# Designing a minibinder for a Methanocella MJ1316 domain protein

How can a small helical protein cover exposed hydrophobic side chains while also satisfying the charges and backbone groups around them? That is the problem posed by this site on the MJ1316 RNA cyclic group end recognition domain-containing protein from Methanocella. A phenylalanine and a proline lie among a glycine-rich loop, a histidine and several basic residues, and any polar group that loses its water needs a new partner.

The target sequence: MVTPRDVLNRLKWKEGESIGEATVFYVHRGAPGDSKAISGADIVDLGGFCFELNTGTCIPYHRVYKITYRGRTVFERYKKRADERGI

The starting minibinder, 64 residues long: SITELMERLAEFISRNFGIDKEEVRRFLRQLRSEGASRETVIEDFREFFEEYGSEEDLEEVLAQ

Here is the predicted structure of the unmutated complex.
């Protein structure tokens, strides 16, 4: 099974690829649609559990539901909506 | 307590998935600084276990 971690590491390290040309979409409570998107150029570290943004924020890979790269979707999965979560 | 839950999560994930325990702790501290309740933490890690583990992993952490 391909994971967001695998995809992002491939884009960072594989010759001919550039993580900065990726867009990462992840679940974020409080944002419109419970979603945020960031450029791969904003990622400063790819950890084992989460990746770190240049703002110091860590985003766990399991929150990622879509990655696009050079205008193509290279990772996508369904994430449940916030209105289906308990309080 | 949520502190006990957080430590159990960090220990379990590190031991069973080979992830740096401090990396998990850092994310958990971030969630708490954002006001996450115990239930919010549980639901976030349910998603982790659905992807990387199983429902039984979460049940084990919660059962103490």
């Amino acid at each position: 099974m391909v994971t967001p971690r695998d995809v992002l590491n491939r884009l960072k390290w594989k010759e001919g690829e550039s993580i900065g040309e990726a867009t990462v979409f992840y679940v974020h409570r409080g944002a419109p649609g419970d979603s945020k998107a960031i450029s791969g150029a904003d990622i400063v570290d790819l950890g084992g559990f989460c990746f770190e943004l240049n703002t110091g924020t860590c985003i766990p890979y399991h929150r990622v539901y879509k990655i696009t790269y050079r205008g193509r979707t290279v990772f996508e999965r369904y994430k449940k909506r916030a209105d289906e979560r308990g309080i | 307590s949520i502190t006990e839950l957080m430590e159990r999560l960090a220990e379990f994930i590190s031991r069973n998935f080979g992830i740096d325990k401090e990396e998990v702790r850092r994310f958990l501290r971030q969630l708490r600084s954002e006001g996450a309740s115990r239930e919010t933490v549980i639901e976030d890690f349910r998603e982790f276990f659905e992807e990387y583990g199983s429902e039984e992993d979460l049940e084990e952490v919660l059962a103490q």

All structures and effects on binding described here are inferred by computation, not measured.

At the start, the binder's second and third helices surround target F49 with V24, F27, F45 and F48, joined by I19 from a loop. Each candidate makes its replacements in the working design, meaning the best one so far, and is compared with it.

## 1. E23I and Y52F

What happens when E23I in helix 2 and Y52F in helix 3 both remove polar groups? Predicted binding is weaker, so the starting sequence stays.

Binder E23 lies along target G47 to C50 and hydrogen-bonds to the backbone of G48, F49 and C50, which an isoleucine side chain cannot do. Binder Y52 rests against target T3 and H62. The candidate cannot be placed reliably on the target, so its new contacts are unknown.

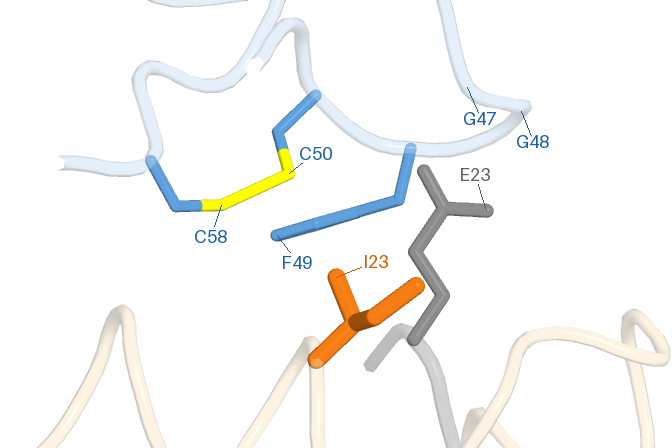
E23I, with the old side chain in gray, the new one in orange, and target G47, G48, F49, C50 and C58 in blue. In every panel, a dashed line is a polar contact in that particular model; only those that persist from model to model count as bonds in the text.

## 2. E23A and D44Q

How does the binder respond to neutralizing two acids, with E23A and, in helix 3, D44Q? The modelled interface deteriorates, and neither is kept.

A23 touches target F49 but gives up the hydrogen bonds to the loop. Binder D44 forms a salt bridge with target R63 and a backbone hydrogen bond to H62, whereas Q44 only grazes them. Either loss could account for the result.

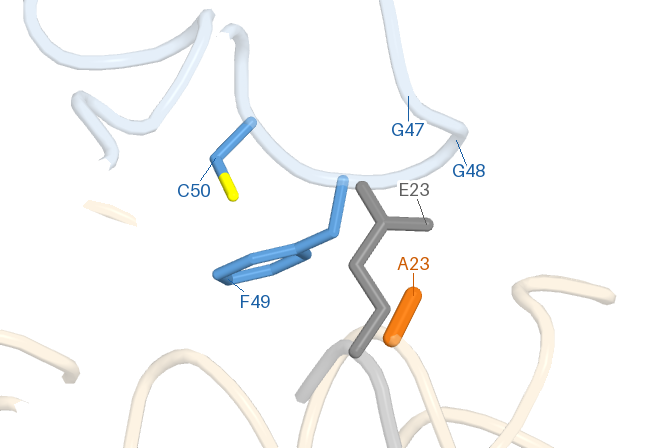
E23A beside target G47, G48, F49 and C50.

## 3. R26H and E47Q

What about replacing two other charged residues, through R26H in helix 2 and E47Q in helix 3? Predicted binding is about the same, and the working design stays as it is.

The salt bridges from binder R26 to target E52 and from binder E47 to target R85 disappear, as does binder V24's contact with F49. Instead, H26 leans on target C58 and Q47 on H62. The new packing may compensate, or those bridges may contribute little.

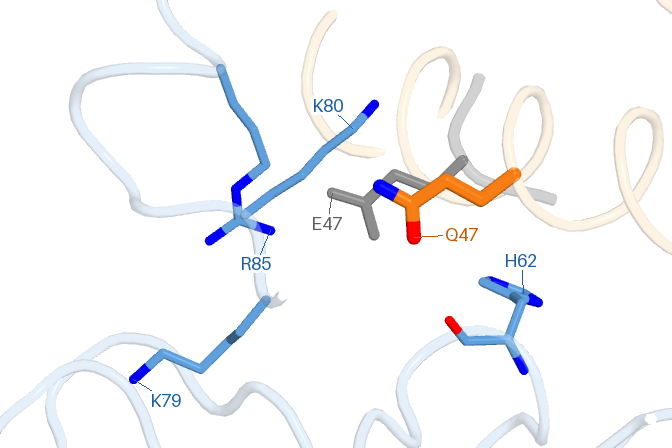
E47Q with target H62, K79, K80 and R85.

## 4. E23P and D44S

What follows from E23P together with D44S? The pair is predicted to weaken binding and is dropped.

No dependable bound structure emerges. Proline lacks the carboxylate that binds the target's G48 to C50 backbone and may distort helix 2, while serine has no charge to offer target R63.

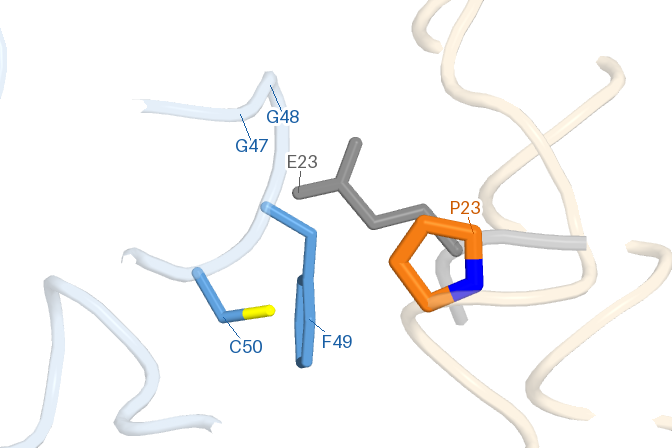
E23P next to target G47, G48, F49 and C50.

## 5. E23R and R26F

Suppose E23R reverses a charge while R26F adds an aromatic ring one turn away? Predicted binding weakens, and both are set aside.

The candidate's placement is too uncertain to read contacts from. Arginine is plausibly a poor substitute for an acid that accepts hydrogen bonds from the target backbone, and phenylalanine cannot keep the salt bridge to target E52.

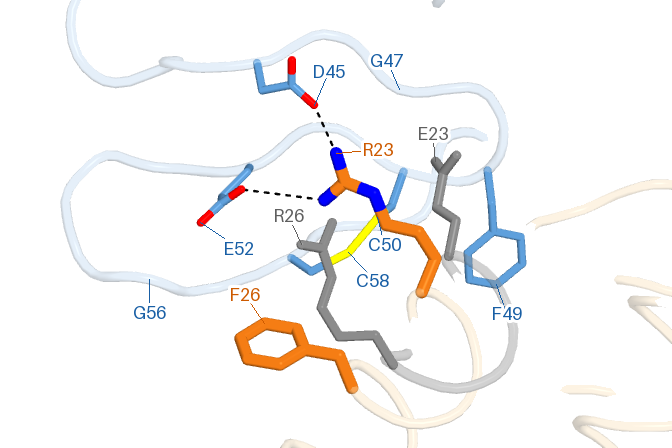
E23R and R26F among target D45, G47, F49, C50, E52, G56 and C58.

## 6. F48L and E51R

How do F48L and E51R, both in helix 3, affect the complex? The modelled interface deteriorates, leaving the working design unchanged.

Binder F48 contacts target F49 and H62, but the smaller leucine reaches only H62. R51 hydrogen-bonds to the backbone of target H62 and Y78, yet lies against R77, turning a salt bridge into a meeting of like charges. Repulsion and lost aromatic packing may outweigh the gains, which include binder F27 touching target R63.

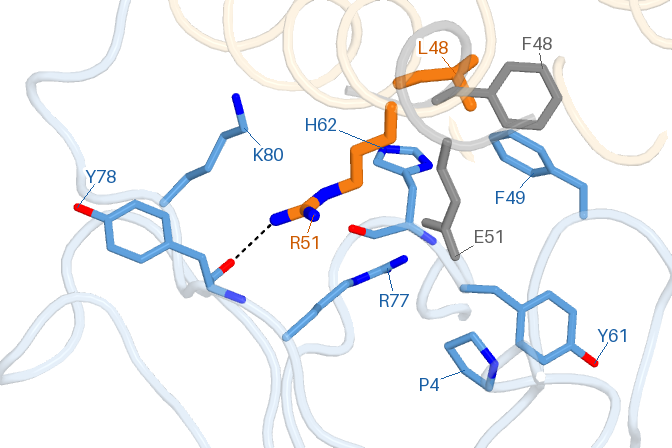
F48L and E51R near target F49, H62, R77 and Y78.

## 7. E23D and E51I

What if E23D shortens one acid and E51I makes another hydrophobic? Predicted binding is stronger, and this candidate becomes the working design.

D23 keeps a hydrogen bond to the backbone of target G48, though it loses glutamate's wider contact with the loop. I51 exchanges the salt bridge to target R77 for packing against R77 and H62, and binder F27 gains contact with R63. Histidine's ring and arginine's hydrocarbon stem may suit a nonpolar neighbour, but neither replacement can be credited alone.

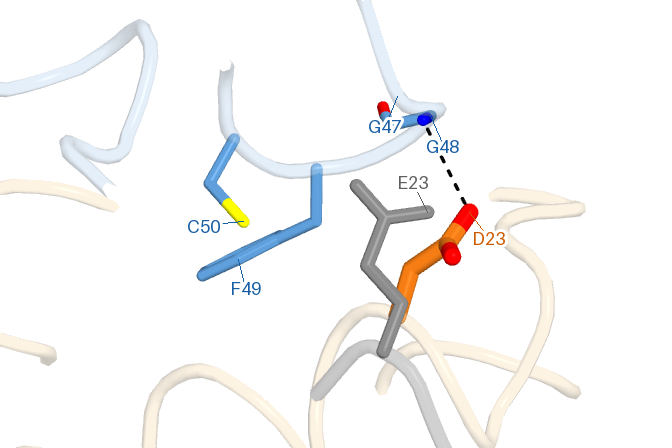
E23D facing target G47, G48, F49 and C50.

## 8. R26N and D44L

Where do R26N and the hydrophobic D44L lead? They are predicted to weaken binding and are not retained.

N26 loses arginine's hold on target E52 and C58. L44 keeps the backbone hydrogen bond to target H62 and nestles against F49, P60 and H62, but cannot pair with R63, which binder E47 takes up instead. Binder Q30 also loses its hydrogen bond to target C58. The added packing apparently does not repay these polar losses.

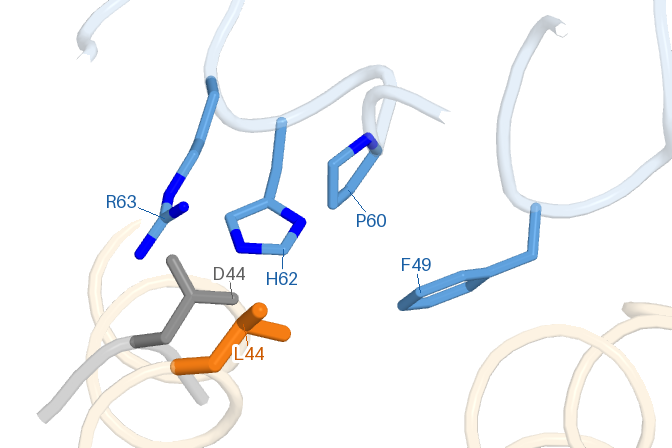
D44L with target F49, P60, H62 and R63.

## 9. F27V and Y52F

What comes of trimming two aromatic residues with F27V and Y52F? Predicted binding is weaker, so the originals remain.

V27 still meets target F49 and P60 but no longer reaches R63. Residue 52 moves from target H62 to T3, R5 and Y61. Among other shifts, binder D23 loses its hydrogen bond to G48, and E47 switches from target R29 to R77. The cost may therefore be spread across the interface.

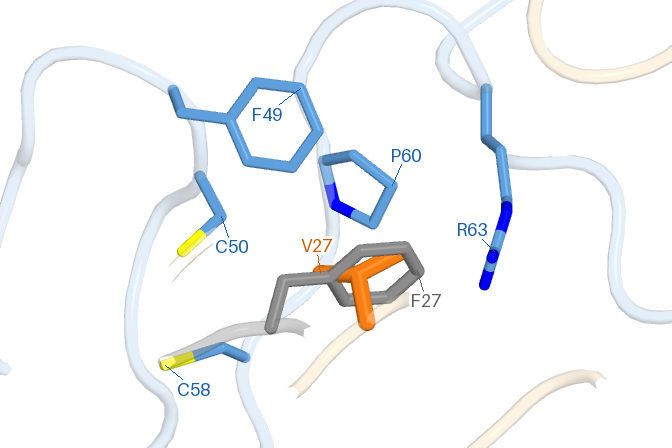
F27V amid target F49, C50, C58, P60 and R63.

## 10. S33G and D44E

What is the effect of S33G in helix 2 combined with a longer acid from D44E? The modelled interface improves, and both replacements join the working design.

Position 33 has no lasting target contact before or after. E44 preserves aspartate's hydrogen bonds to target H62 and salt bridge with R63, and now also packs against H62. Binder I19 gains contact with target G48. The extra methylene offers a plausible explanation, although an indirect contribution from glycine cannot be excluded.

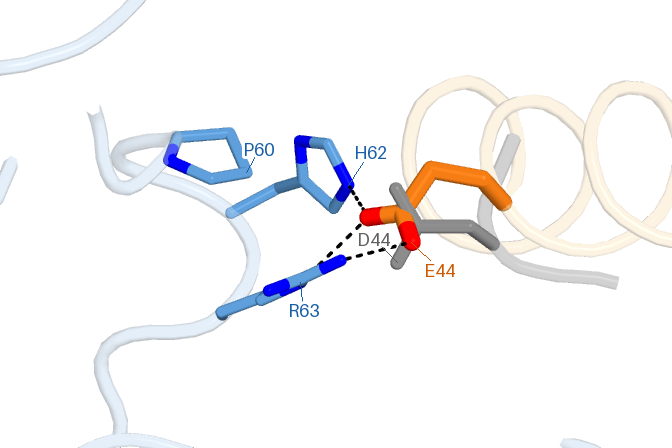
D44E beside target P60, H62 and R63.

## 11. V24I and E44W

How does the site respond to the extra bulk of V24I and E44W? Predicted binding is much weaker, and the candidate is discarded.

I24 contacts target F49 just as valine does. W44 lies against target P60 and R63 and keeps the backbone bond to H62, but loses the salt bridge and glutamate's other H62 contacts, probably a substantial cost. Binder E47 moves from target R29 to R63, and binder E50 parts from K80.

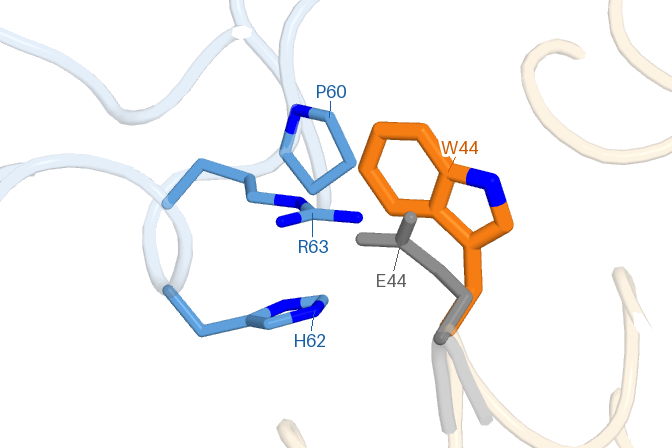
E44W with target P60, H62 and R63.

## 12. D23G and E44Y

And if D23G removes a side chain while E44Y installs a polar aromatic one? The modelled interface deteriorates sharply, so neither goes forward.

G23 merely brushes target F49 and C50, with no hydrogen bond to G48, and binder I19 also leaves G48. Y44 retains the backbone bond to target H62 and touches R63 without balancing its charge. A new bridge from binder E47 to R63 seems insufficient compensation.

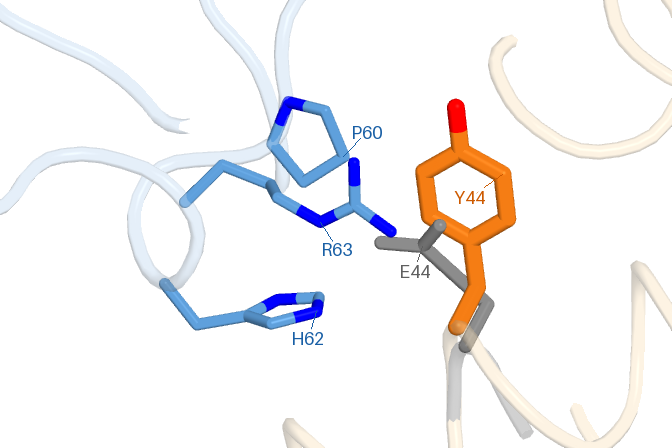
E44Y near target P60, H62 and R63.

## 13. F27Y and Q30D

What happens when helix 2 gains a hydroxyl through F27Y and a charge through Q30D? Together they are predicted to weaken binding greatly, and they are left behind.

Y27 stays against target F49 and P60 and hydrogen-bonds to R63 in place of packing on it. Binder Q30 lies across target T57 and C58 and bonds to the C58 backbone, while the shorter D30 scarcely reaches that strand. This is the clearest loss, though accommodating the hydroxyl may also be costly.

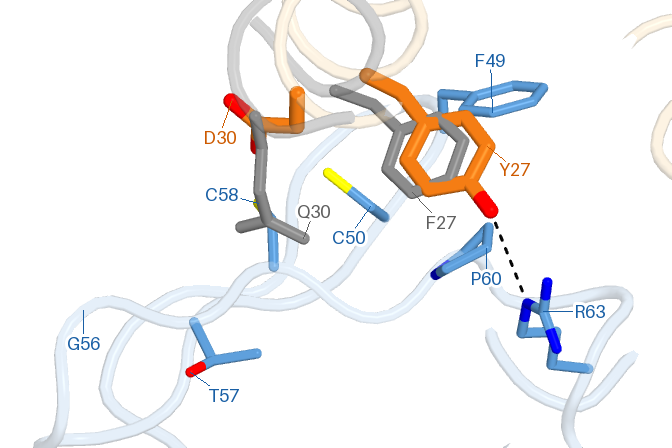
F27Y and Q30D with target F49, T57, C58, P60 and R63.

## 14. D23H and Y52V

How does the design fare when D23H adds a ring and Y52V removes one? Predicted binding becomes far weaker, and the working design stands.

H23 touches target G47 but loses the hydrogen bond to G48. Binder Y52 contacts target M1 and H62, whereas valine finds no consistent partner. Both helices thus appear to lose a point of attachment.

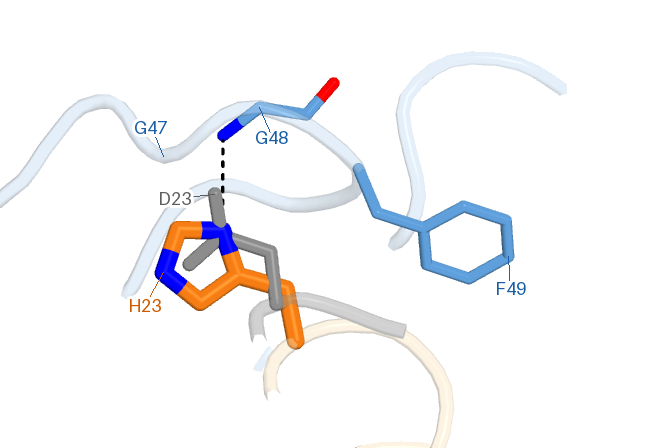
D23H alongside target G47, G48 and F49.

## 15. T40D and E44D

What if T40D adds an acid to helix 3 while E44D shortens one? The modelled interface deteriorates markedly, so T40 and E44 stay.

Neither residue at position 40 engages the target steadily. D44 keeps the polar bonds to target H62 and R63, but its packing on H62 vanishes, as does binder I19's on G48. This mirrors candidate 10 and supports a preference for glutamate, although such small contact changes do not fully explain so large a decline.

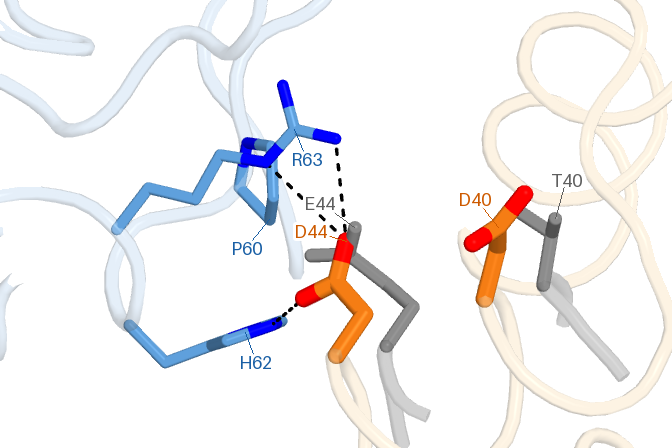
T40D and E44D with target P60, H62 and R63.

## 16. E44D and F45W

What does E44D do in the company of F45W? Predicted binding is much weaker, and the pair is rejected.

The modelling gives no trustworthy arrangement of the complex. Binder F45 normally sits against target F49, where tryptophan might be too large, and aspartate may again forfeit the packing on target H62.

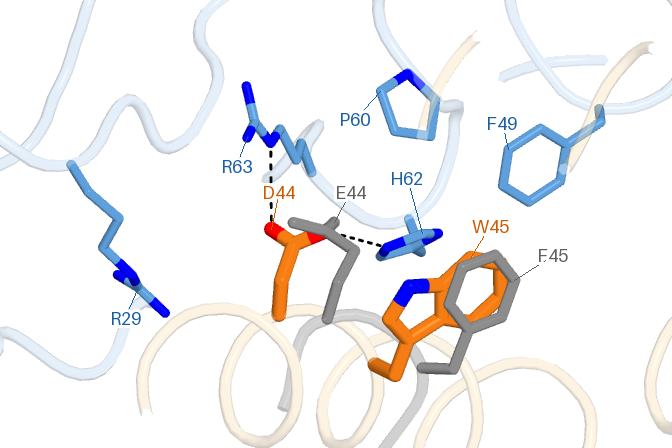
E44D and F45W among target R29, F49, P60, H62 and R63.

## 17. D23I and Q30W

Suppose helix 2 becomes more hydrophobic through D23I and Q30W? These replacements are predicted to weaken binding severely and are not adopted.

Binder D23 and Q30 hydrogen-bond to the target backbone at G48 and C58, respectively. Losing those bonds is a reasonable explanation, but without a reliable bound structure it remains conjecture.

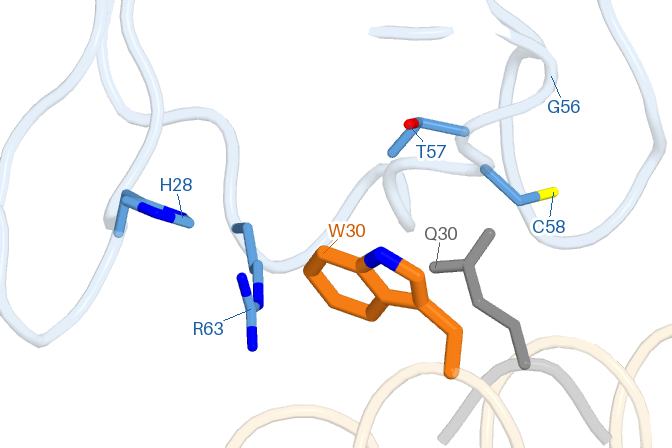
Q30W near target H28, G56, T57, C58 and R63.

## 18. Q30L and F45M

What results from the nonpolar replacements Q30L and F45M? Predicted binding is weaker, and neither is carried forward.

L30 still touches target C58 but loses the backbone hydrogen bond and the contact with T57. M45 maintains contact with target F49, though without an aromatic ring. Binder D23 gains packing on G48 while R26 leaves C58, so a looser hold on that target strand may be responsible.

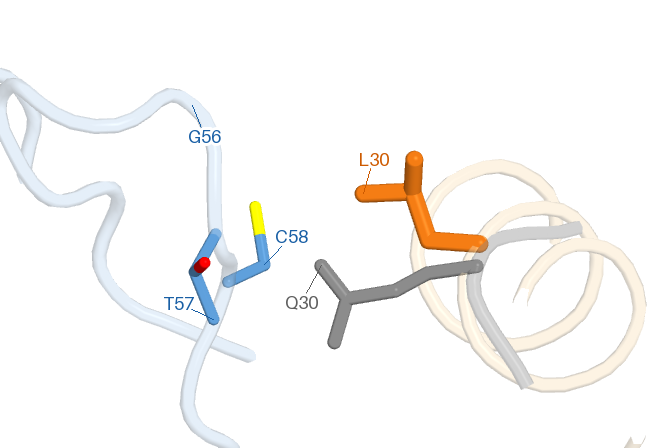
Q30L beside target G56, T57 and C58.

## The resulting design and what the target favors

The best design is candidate 10, which carries E23D, S33G, D44E and E51I. Its predicted binding is much stronger than that of the start, and its interface is modelled with confidence.

Its sequence: SITELMERLAEFISRNFGIDKEDVRRFLRQLRGEGASRETVIEEFREFFEIYGSEEDLEEVLAQ

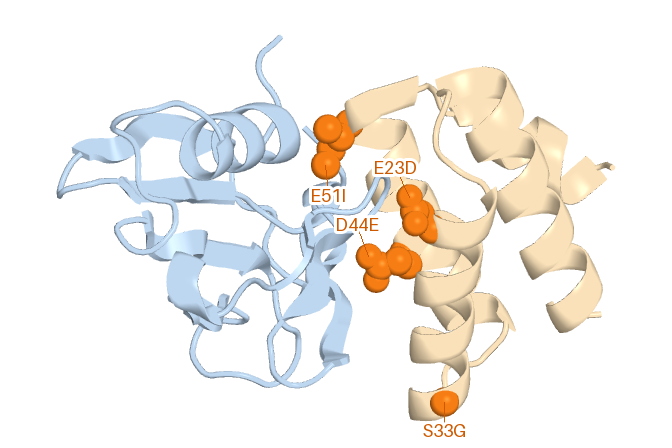
The whole final complex, with the target in pale blue, the binder in pale orange, and side chains that differ from the start as orange spheres.

Because replacements come in pairs, preferences at single positions are inferences. The predictions favor a hydrophobic centre in which binder I19, V24, F27, F45 and F48 surround target F49, with F27 also covering P60. Every candidate that alters one of those phenylalanines has weaker predicted binding.

Around that centre, they favor polar side chains of particular length: aspartate at 23 for the target's G48 backbone, glutamine at 30 for the C58 backbone, and glutamate at 44 for H62 and R63. Isoleucine at 51 and tyrosine at 52 add packing around target H62. Binder E47 and E50 pair with target R29 and K80, although the charges at 26 and 47 appear replaceable, at least in the starting design.

The predictions argue against removing the acid at 23 or 44, putting a large ring at 44, shrinking residue 52 or placing a positive charge beside target R77. Above all, they favor packing that is added while the hydrogen bonds at 23 and 30 and the salt bridge at 44 stay intact.